Designing an antibody Fv against a DUF427 protein

Our target is a DUF427 domain-containing protein from Stappiaceae, possibly a single domain of it: MTATALQAFNDAIRNPGNPDHLMVIKDVPRRIRIYHGATLIADSTSALRVLEIGKSFYDPVFYLPEADLKTGLVPVDRSTHCPIKGDASYVAVDGTEIGWVYRTPIPMADRLTAHYAFWPAKVRVVEGE

We start from this antibody Fv: VH: EVQLVESGGGLIQPGGSLRLSCVVSGFNFKKYGMSWIRQAPGKGLEWVSVITRNVLTLYADSVKGRFTISRDSSQNTLYLQMNSLRAEDTAVYYCARLNSLLNAWGQGTLVTVSS VL: DIQMTQSPSPLSASVGDRVTITCQASQDISGYLNWYQQKPGKAPKLLIHDATSLHAGVPSRFSGSGSGTDFTFTISSLQPEDIATYYCQQFLQWPLTFGGGTKVEIK

Structure prediction before any mutation:
């Protein structure tokens, strides 16, 4: 990484058990809307953007607070665990799993509490007004 | 220049109520979680409660049902409403910012619960 | 809930001594452990996070080590300004829990 890339990670949240695994949580100063087909799923001016390095460099992921959901999401019987975030629950619309939520994340990831993220292949993201 | 200033402590009888305030400056209050931690005189630190940026709350079992954490982003103020106070609630109460870590603390306000 | 046990409970040492404080968790917490310093009449101050990482502005004489259930905090050469109570704290899960504290005094 260059010196500029290292500065971007100055506020990184690191996995104490694997220091090569880290994330950076940034505020998004723009409106973010999430669509599944024609359906508006979420509309937020309070989104977070997570940049994460794990087994590879992951694409940045928007996390939107529960209060900004515009459509009911149905729980899926699936859970996964992330060492720096905690347990994720998964959600669907119209029988299709479209994303996940951290309802009770671990303390280091408290900012992601009840924030939803969505699979890029399942949704369309609109940034701005 | 992050600052957290607690107030509202004092002497109260058992069964009474107090509301603590924590006024913050030097950071964007509404973007972060906030926590209350207490310390009984001569004793260690005890976590009391947290409120997330999106106003979800958790409490220690010792205070659940009696204490209510809340925030007012327009006033940059964190609150702790304490009801049905007991002698064992006597402590210095600190507010702290939660930015993955408890990395900024106020100087505390003393609550004494005594007959 | 994860219980945190610190030892020694009080500690007396001389200026220049190497000081070692231990912290034991009731279950495996990997490296999810912080150390705080609290000087008399002051709020706690974060010194070490993630078991080993020195917080910004903290002197290099302070260090942390350990993983799993057993953790160590070290002051390599005790200074008069290091008179304080030191707390470990796990942050693996809610509720956050602290060790009972170790008061360090000058002999």
């Amino acid at each position: 990484m260059t010196a500029t890339a290292l500065q971007a990670f100055n506020d990184a949240i690191r996995n104490p058990g694997n220091p090569d695994h880290l994330m950076v949580i940034k505020d998004v100063p723009r409106r973010i809307r999430i669509y599944h087909g024609a359906t508006l799923i979420a509309d937020s001016t309070s989104a977070l953007r997570v940049l994460e390095i794990g087994k590879s460099f992951y694409d940045p992921v928007f996390y939107l607070p529960e209060a900004d959901l515009k459509t009911g999401l149905v729980p899926v019987d699936r859970s996964t665990h992330c060492p720096i975030k905690g347990d994720a629950s998964y959600v669907a619309v119209d029988g299709t799993e479209i994303g996940w939520v951290y309802r009770t994340p671990i303390p280091m990831a408290d900012r992601l509490t009840a924030h939803y993220a969505f699979w890029p292949a399942k949704v369309r993201v609109v940034e701005g007004e | 220049e992050v600052q957290l200033v607690e107030s509202g402590g004092g002497l109260i009888q058992p069964g009474g109520s107090l509301r603590l305030s924590c006024v913050v400056s030097g950071f964007n209050f509404k973007k972060y979680g906030m926590s209350w931690i207490r310390q009984a005189p001569g004793k260690g630190l005890e976590w009391v409660s947290v409120i997330t940026r999106n106003v979800l709350t958790l409490y220690a079992d010792s205070v659940k049902g009696r204490f209510t954490i809340s925030r007012d982003s327009s006033q940059n103020t964190l609150y702790l409403q304490m009801n049905s106070l007991r002698a064992e609630d006597t402590a210095v109460y600190y507010c702290a910012r939660l930015n993955s870590l408890l990395n900024a603390w106020g100087q505390g306000t003393l609550v004494t619960v005594s007959s | 809930d994860i219980q945190m046990t610190q030892s020694p409970s009080p500690l007396s040492a001389s200026v220049g001594d190497r000081v070692t404080i231990t912290c034991q968790a009731s279950q495996d917490i990997s490296g999810y452990l912080n150390w705080y310093q609290q000087k008399p009449g002051k709020a706690p101050k974060l010194l070490i996070h993630d078991a080993t990482s020195l917080h910004a502005g903290v002197p290099s004489r302070f260090s942390g080590s350990g993983s799993g259930t057993d953790f160590t905090f070290t002051i390599s050469s005790l200074q008069p300004e290091d008179i304080a109570t030191y707390y470990c704290q796990q942050f693996l899960q809610w509720p956050l829990t602290f060790g009972g504290g170790t008061k360090v005094e000058i002999k």

Binder residues are marked HC for heavy chain or LC for light chain, and numbered sequentially along each. The site centers on target residues I106 to H115. The light chain meets the nonpolar I106, P107 and M108, along with P16, while the heavy chain covers a more polar patch of D27, D110, R111, T113 and H115. All the structures and outcomes here are computed predictions, with no experiment behind them. Each trial modifies the working design, our best sequence so far.

1. We begin with HC K31Y + HC R53K + LC L92V. HC K31, in CDR-H1, lies against target D27. HC R53, in CDR-H2, contacts target L48 and R111 and hydrogen-bonds to H115 and the S46 backbone. LC L92, in CDR-L3, grazes target I106 and P107. The variant scores far below the start. It has no reliable pose, so we can only guess at the cause, perhaps the loss of positive charge beside target D27.

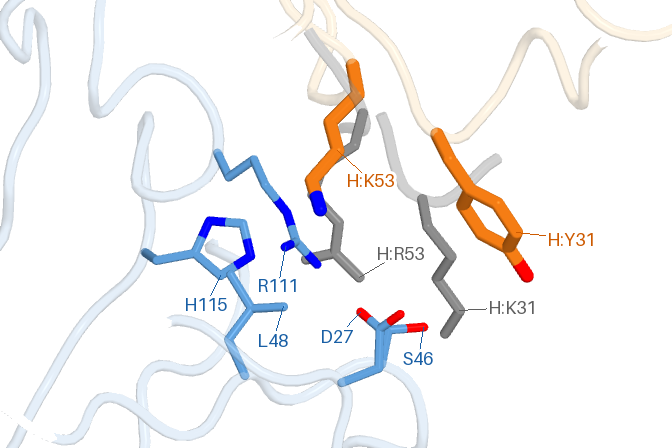
HC R53K and HC K31Y near target D27, R111 and H115, with old side chains gray, new ones orange and target residues blue. Only one of the repeated predictions is pictured each time, with dashes for its possible hydrogen bonds; the description keeps to bonds found in a majority of the models.

2. Next is LC S30K + LC F91L + LC Q93S. The serine, in CDR-L1, brushes target P16 and G17; in CDR-L3, the phenylalanine rests on target M108 and the glutamine skims P107. This ranks far worse. With no dependable structure, we cannot assign the loss to any one change.

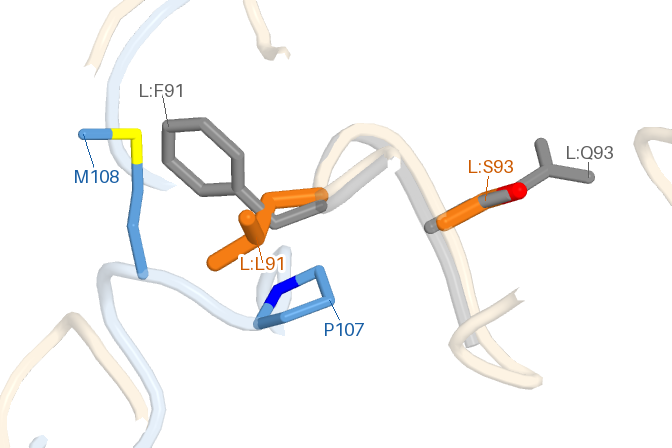
LC F91L and LC Q93S beside target P107 and M108.

3. Now consider HC R53N + LC Y32W. The arginine reaches target S46, L48, R111 and H115. The tyrosine, in CDR-L1, sits against target P16, I106 and M108 and hydrogen-bonds to the P83 backbone. Together, the changes are predicted to be very harmful. The binder's placement becomes uncertain, leaving no contacts to explain why.

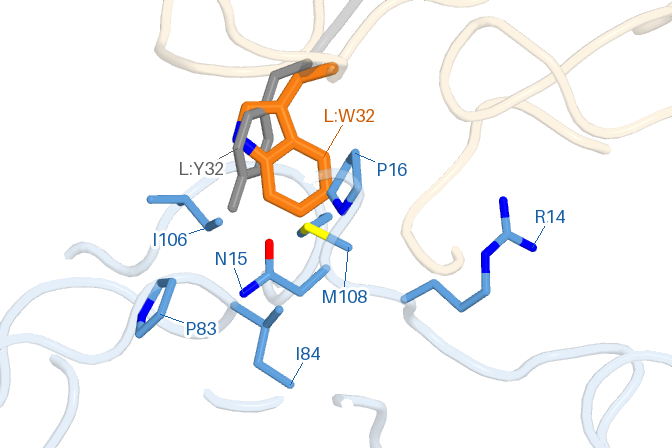
LC Y32W among target P16, P83, I106 and M108.

4. LC S30D + LC Y32L + LC L96Y alters the two CDR-L1 residues beside target P16, plus a CDR-L3 leucine that leans on target P107. The result falls far below the working design, without a settled pose. Losing the aromatic face at LC 32, or crowding target P107 with a ring, could be responsible.

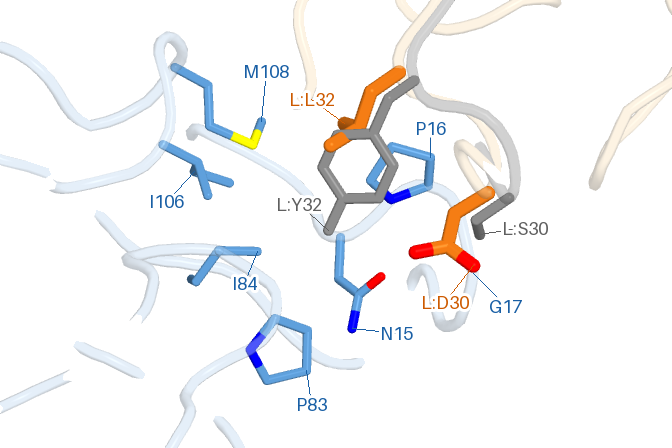
LC Y32L and LC S30D, laid onto the earlier pose, near target P16, G17 and M108.

5. LC F91E + LC L92W + LC L96I stays within CDR-L3, where the old residues face target I106, P107 and M108. It ranks much worse, and no clear pose emerges. Placing a carboxylate against nonpolar target M108 may be costly, though the trial does not isolate that change.

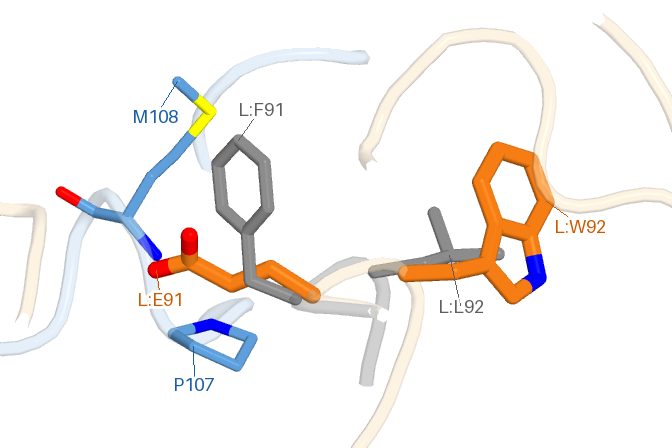
LC L92W and LC F91E, overlaid on the earlier pose, with target P107 and M108.

6. With LC Y32F + LC F91L + LC L96W, we replace two rings touching target M108 and the leucine on target P107. The combination scores far below the working design and cannot be placed reliably. All three new residues are hydrophobic, which suggests that this patch also demands a particular shape.

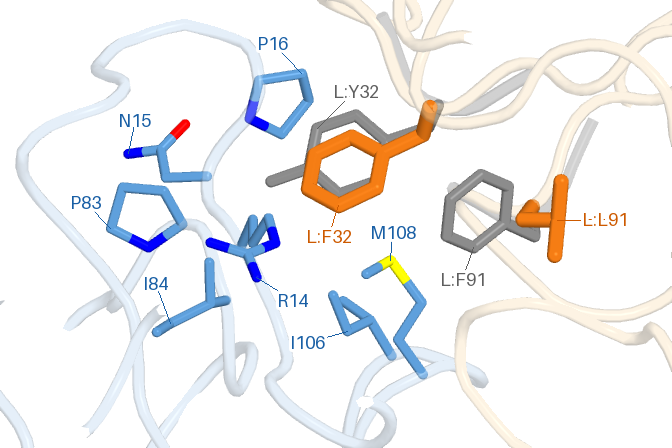
LC Y32F and LC F91L with target P16, P83, I106 and M108.

7. Take HC L98F + LC W94V. The leucine, in CDR-H3, contacts target D110, and the tryptophan, in CDR-L3, covers target P107. The prediction is strongly harmful, with no trustworthy pose. Aromatic rings stack well on proline, so valine may be a poor substitute, but the bulkier phenylalanine could also matter.

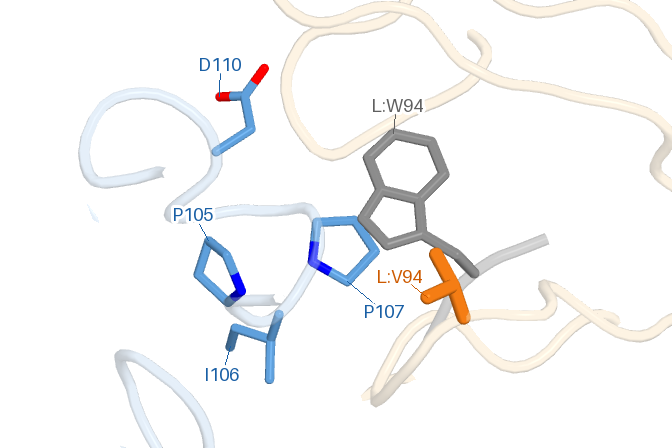
LC W94V near target P105, I106, P107 and D110.

8. LC D50R + LC L92Q reverses a CDR-L2 charge next to target P16 and replaces the leucine skirting target I106 and P107. This pair ranks far worse, so the starting sequence remains our working design. Arginine might fit poorly beside target P16, but the pose is too uncertain to tell.

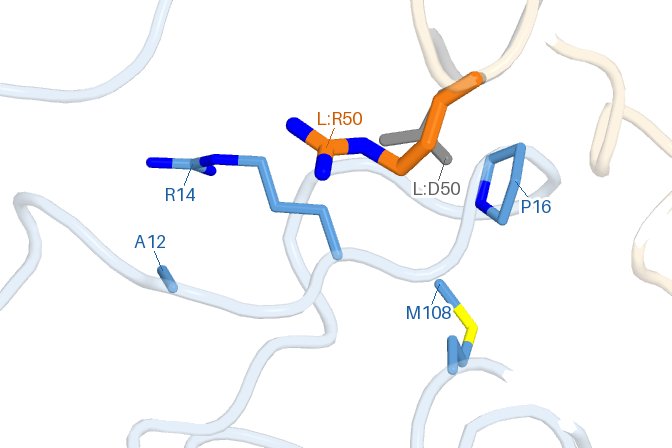
LC D50R near target A12, R14, P16 and M108.

9. We come to HC R53N + LC F91L + LC Q93K. Recall that the arginine makes hydrogen bonds but lies near the positive target R111, while the phenylalanine and glutamine meet target M108 and P107, respectively. The variant scores above the working design, and all three changes carry forward. The pose shifts: HC N53 hydrogen-bonds to the target R111 backbone, and both new LC residues just reach target P107. Target D110 loses HC L98 but gains a salt bridge with HC R97 and a hydrogen bond from the HC G33 backbone. Meanwhile, HC S100 leaves target I13, and HC K31 loses its backbone bond to target R111 and nears its charge. Better pairing around target D110 may outweigh these costs. HC R53N and LC F91L both appeared in losing combinations, so context seems to matter.

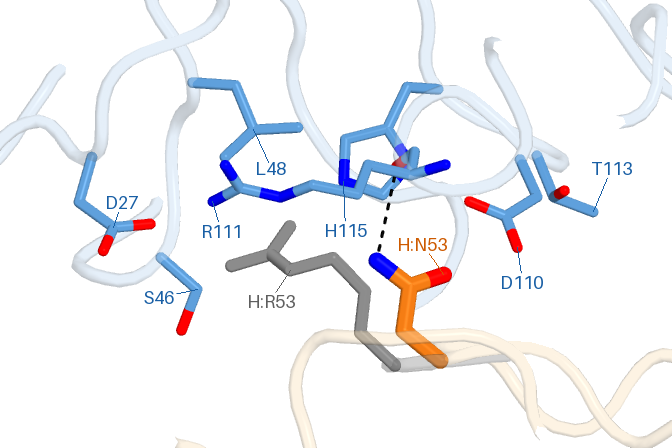
HC R53N with target S46, D110, R111 and H115.

10. HC K31E replaces a lysine that now forms a salt bridge with target D27 while sitting close to R111. This single change is predicted to be very harmful. The glutamate faces the negative target D27, and HC N53 loses its bond to the target R111 backbone. Complementing the aspartate apparently matters more than avoiding the arginine.

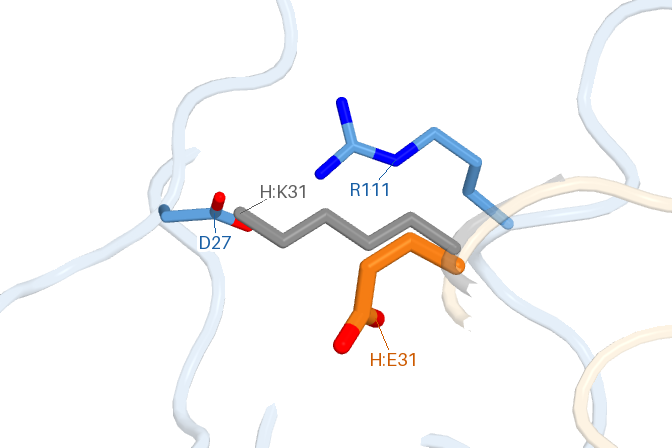
HC K31E with target D27 and R111.

11. In HC L56S + LC G31S, the old leucine, in CDR-H2, presses on target T113, and the glycine, in CDR-L1, lightly touches target P16. The pair ranks far worse and yields no convincing pose. Lost nonpolar contact or the loss of glycine's backbone freedom could account for it.

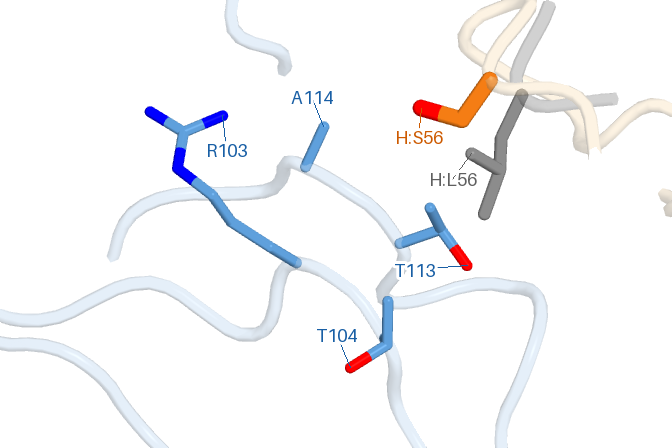
HC L56S near target R103, T104, T113 and A114.

12. HC L56H changes only that leucine on target T113. It scores below the working design. Histidine keeps the contact, and HC K31 regains its backbone bond to target R111. However, HC R97 loses its salt bridge to target D110, and HC N99 loses its packing and hydrogen bond with target M108. A polar ring here may unsettle how CDR-H3 sits.

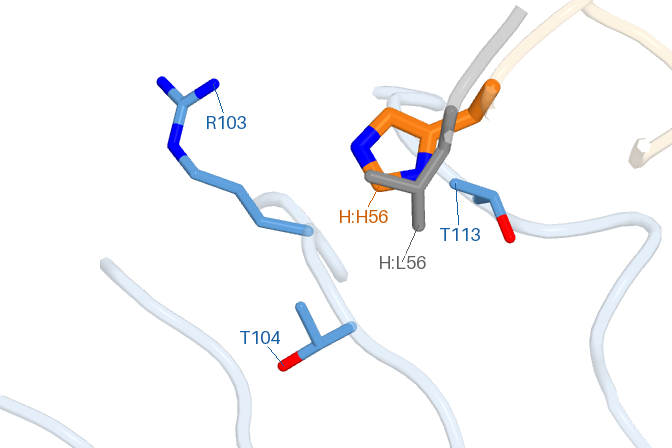
HC L56H beside target R103, T104 and T113.

13. HC T52I replaces a CDR-H2 threonine that hardly reaches target D110 and T113. The change is predicted to be helpful, and we keep it. Isoleucine packs against both residues, probably because it retains threonine's branching while filling more space.

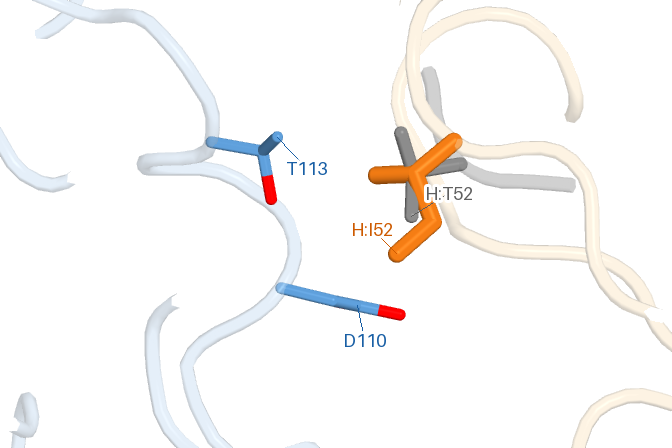
HC T52I with target D110 and T113.

14. Now we try LC Y32W + LC H55E. The tyrosine still contacts target P16, I106 and M108 and bonds to the P83 backbone; the histidine, in CDR-L2, has no consistent target contact. This ranks better, and both changes stay. Tryptophan gives up the hydrogen bond but extends the packing to target I84, while LC E55 makes no lasting contact. The broader ring is a plausible cause, but it is not isolated, and it was part of a losing pair in trial 3.

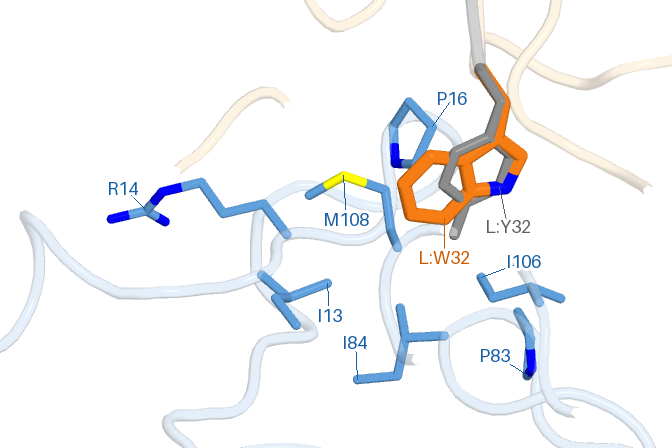
LC Y32W among target P16, I84, I106 and M108.

The best design overall carries HC T52I + HC R53N + LC Y32W + LC H55E + LC F91L + LC Q93K. It scores far above the start, and its interface is predicted with confidence.

Here is its sequence: VH: EVQLVESGGGLIQPGGSLRLSCVVSGFNFKKYGMSWIRQAPGKGLEWVSVIINNVLTLYADSVKGRFTISRDSSQNTLYLQMNSLRAEDTAVYYCARLNSLLNAWGQGTLVTVSS VL: DIQMTQSPSPLSASVGDRVTITCQASQDISGWLNWYQQKPGKAPKLLIHDATSLEAGVPSRFSGSGSGTDFTFTISSLQPEDIATYYCQQLLKWPLTFGGGTKVEIK

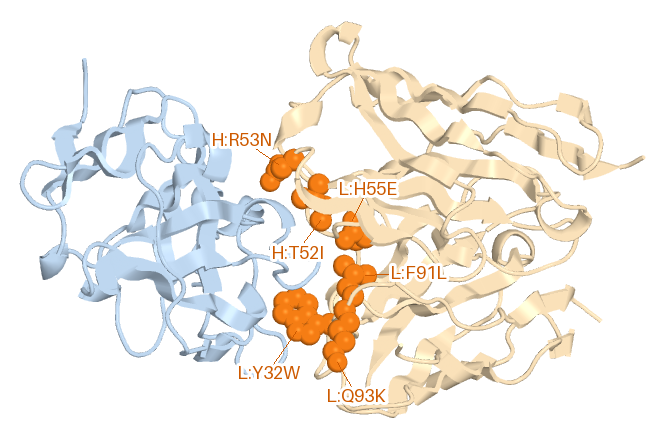
The whole final complex, with the target pale blue, the binder pale orange and side chains that differ from the start as orange spheres.

So what does this target want? On its nonpolar side, the predictions favor a broad aromatic at LC 32 against target P16, I84, I106 and M108. The best design also sets LC L91 on target M108, LC W94 and LC L96 on target P107, and HC L101 along target D11 to I13.

On the polar side, they favor positive partners for the target's aspartates: HC K31 for D27 and HC R97 for D110. Around target T113, they prefer aliphatic side chains at HC 52 and HC 56. In the final model, HC N53 hydrogen-bonds to that threonine's backbone, and HC N99 to the backbone of target M108.

The predictions argue against an acid at HC 31 and polar replacements at HC 56. More tentatively, since the evidence comes from combined changes, they discourage an acid at LC 91, a small side chain at LC 94 and replacing the leucine at LC 96.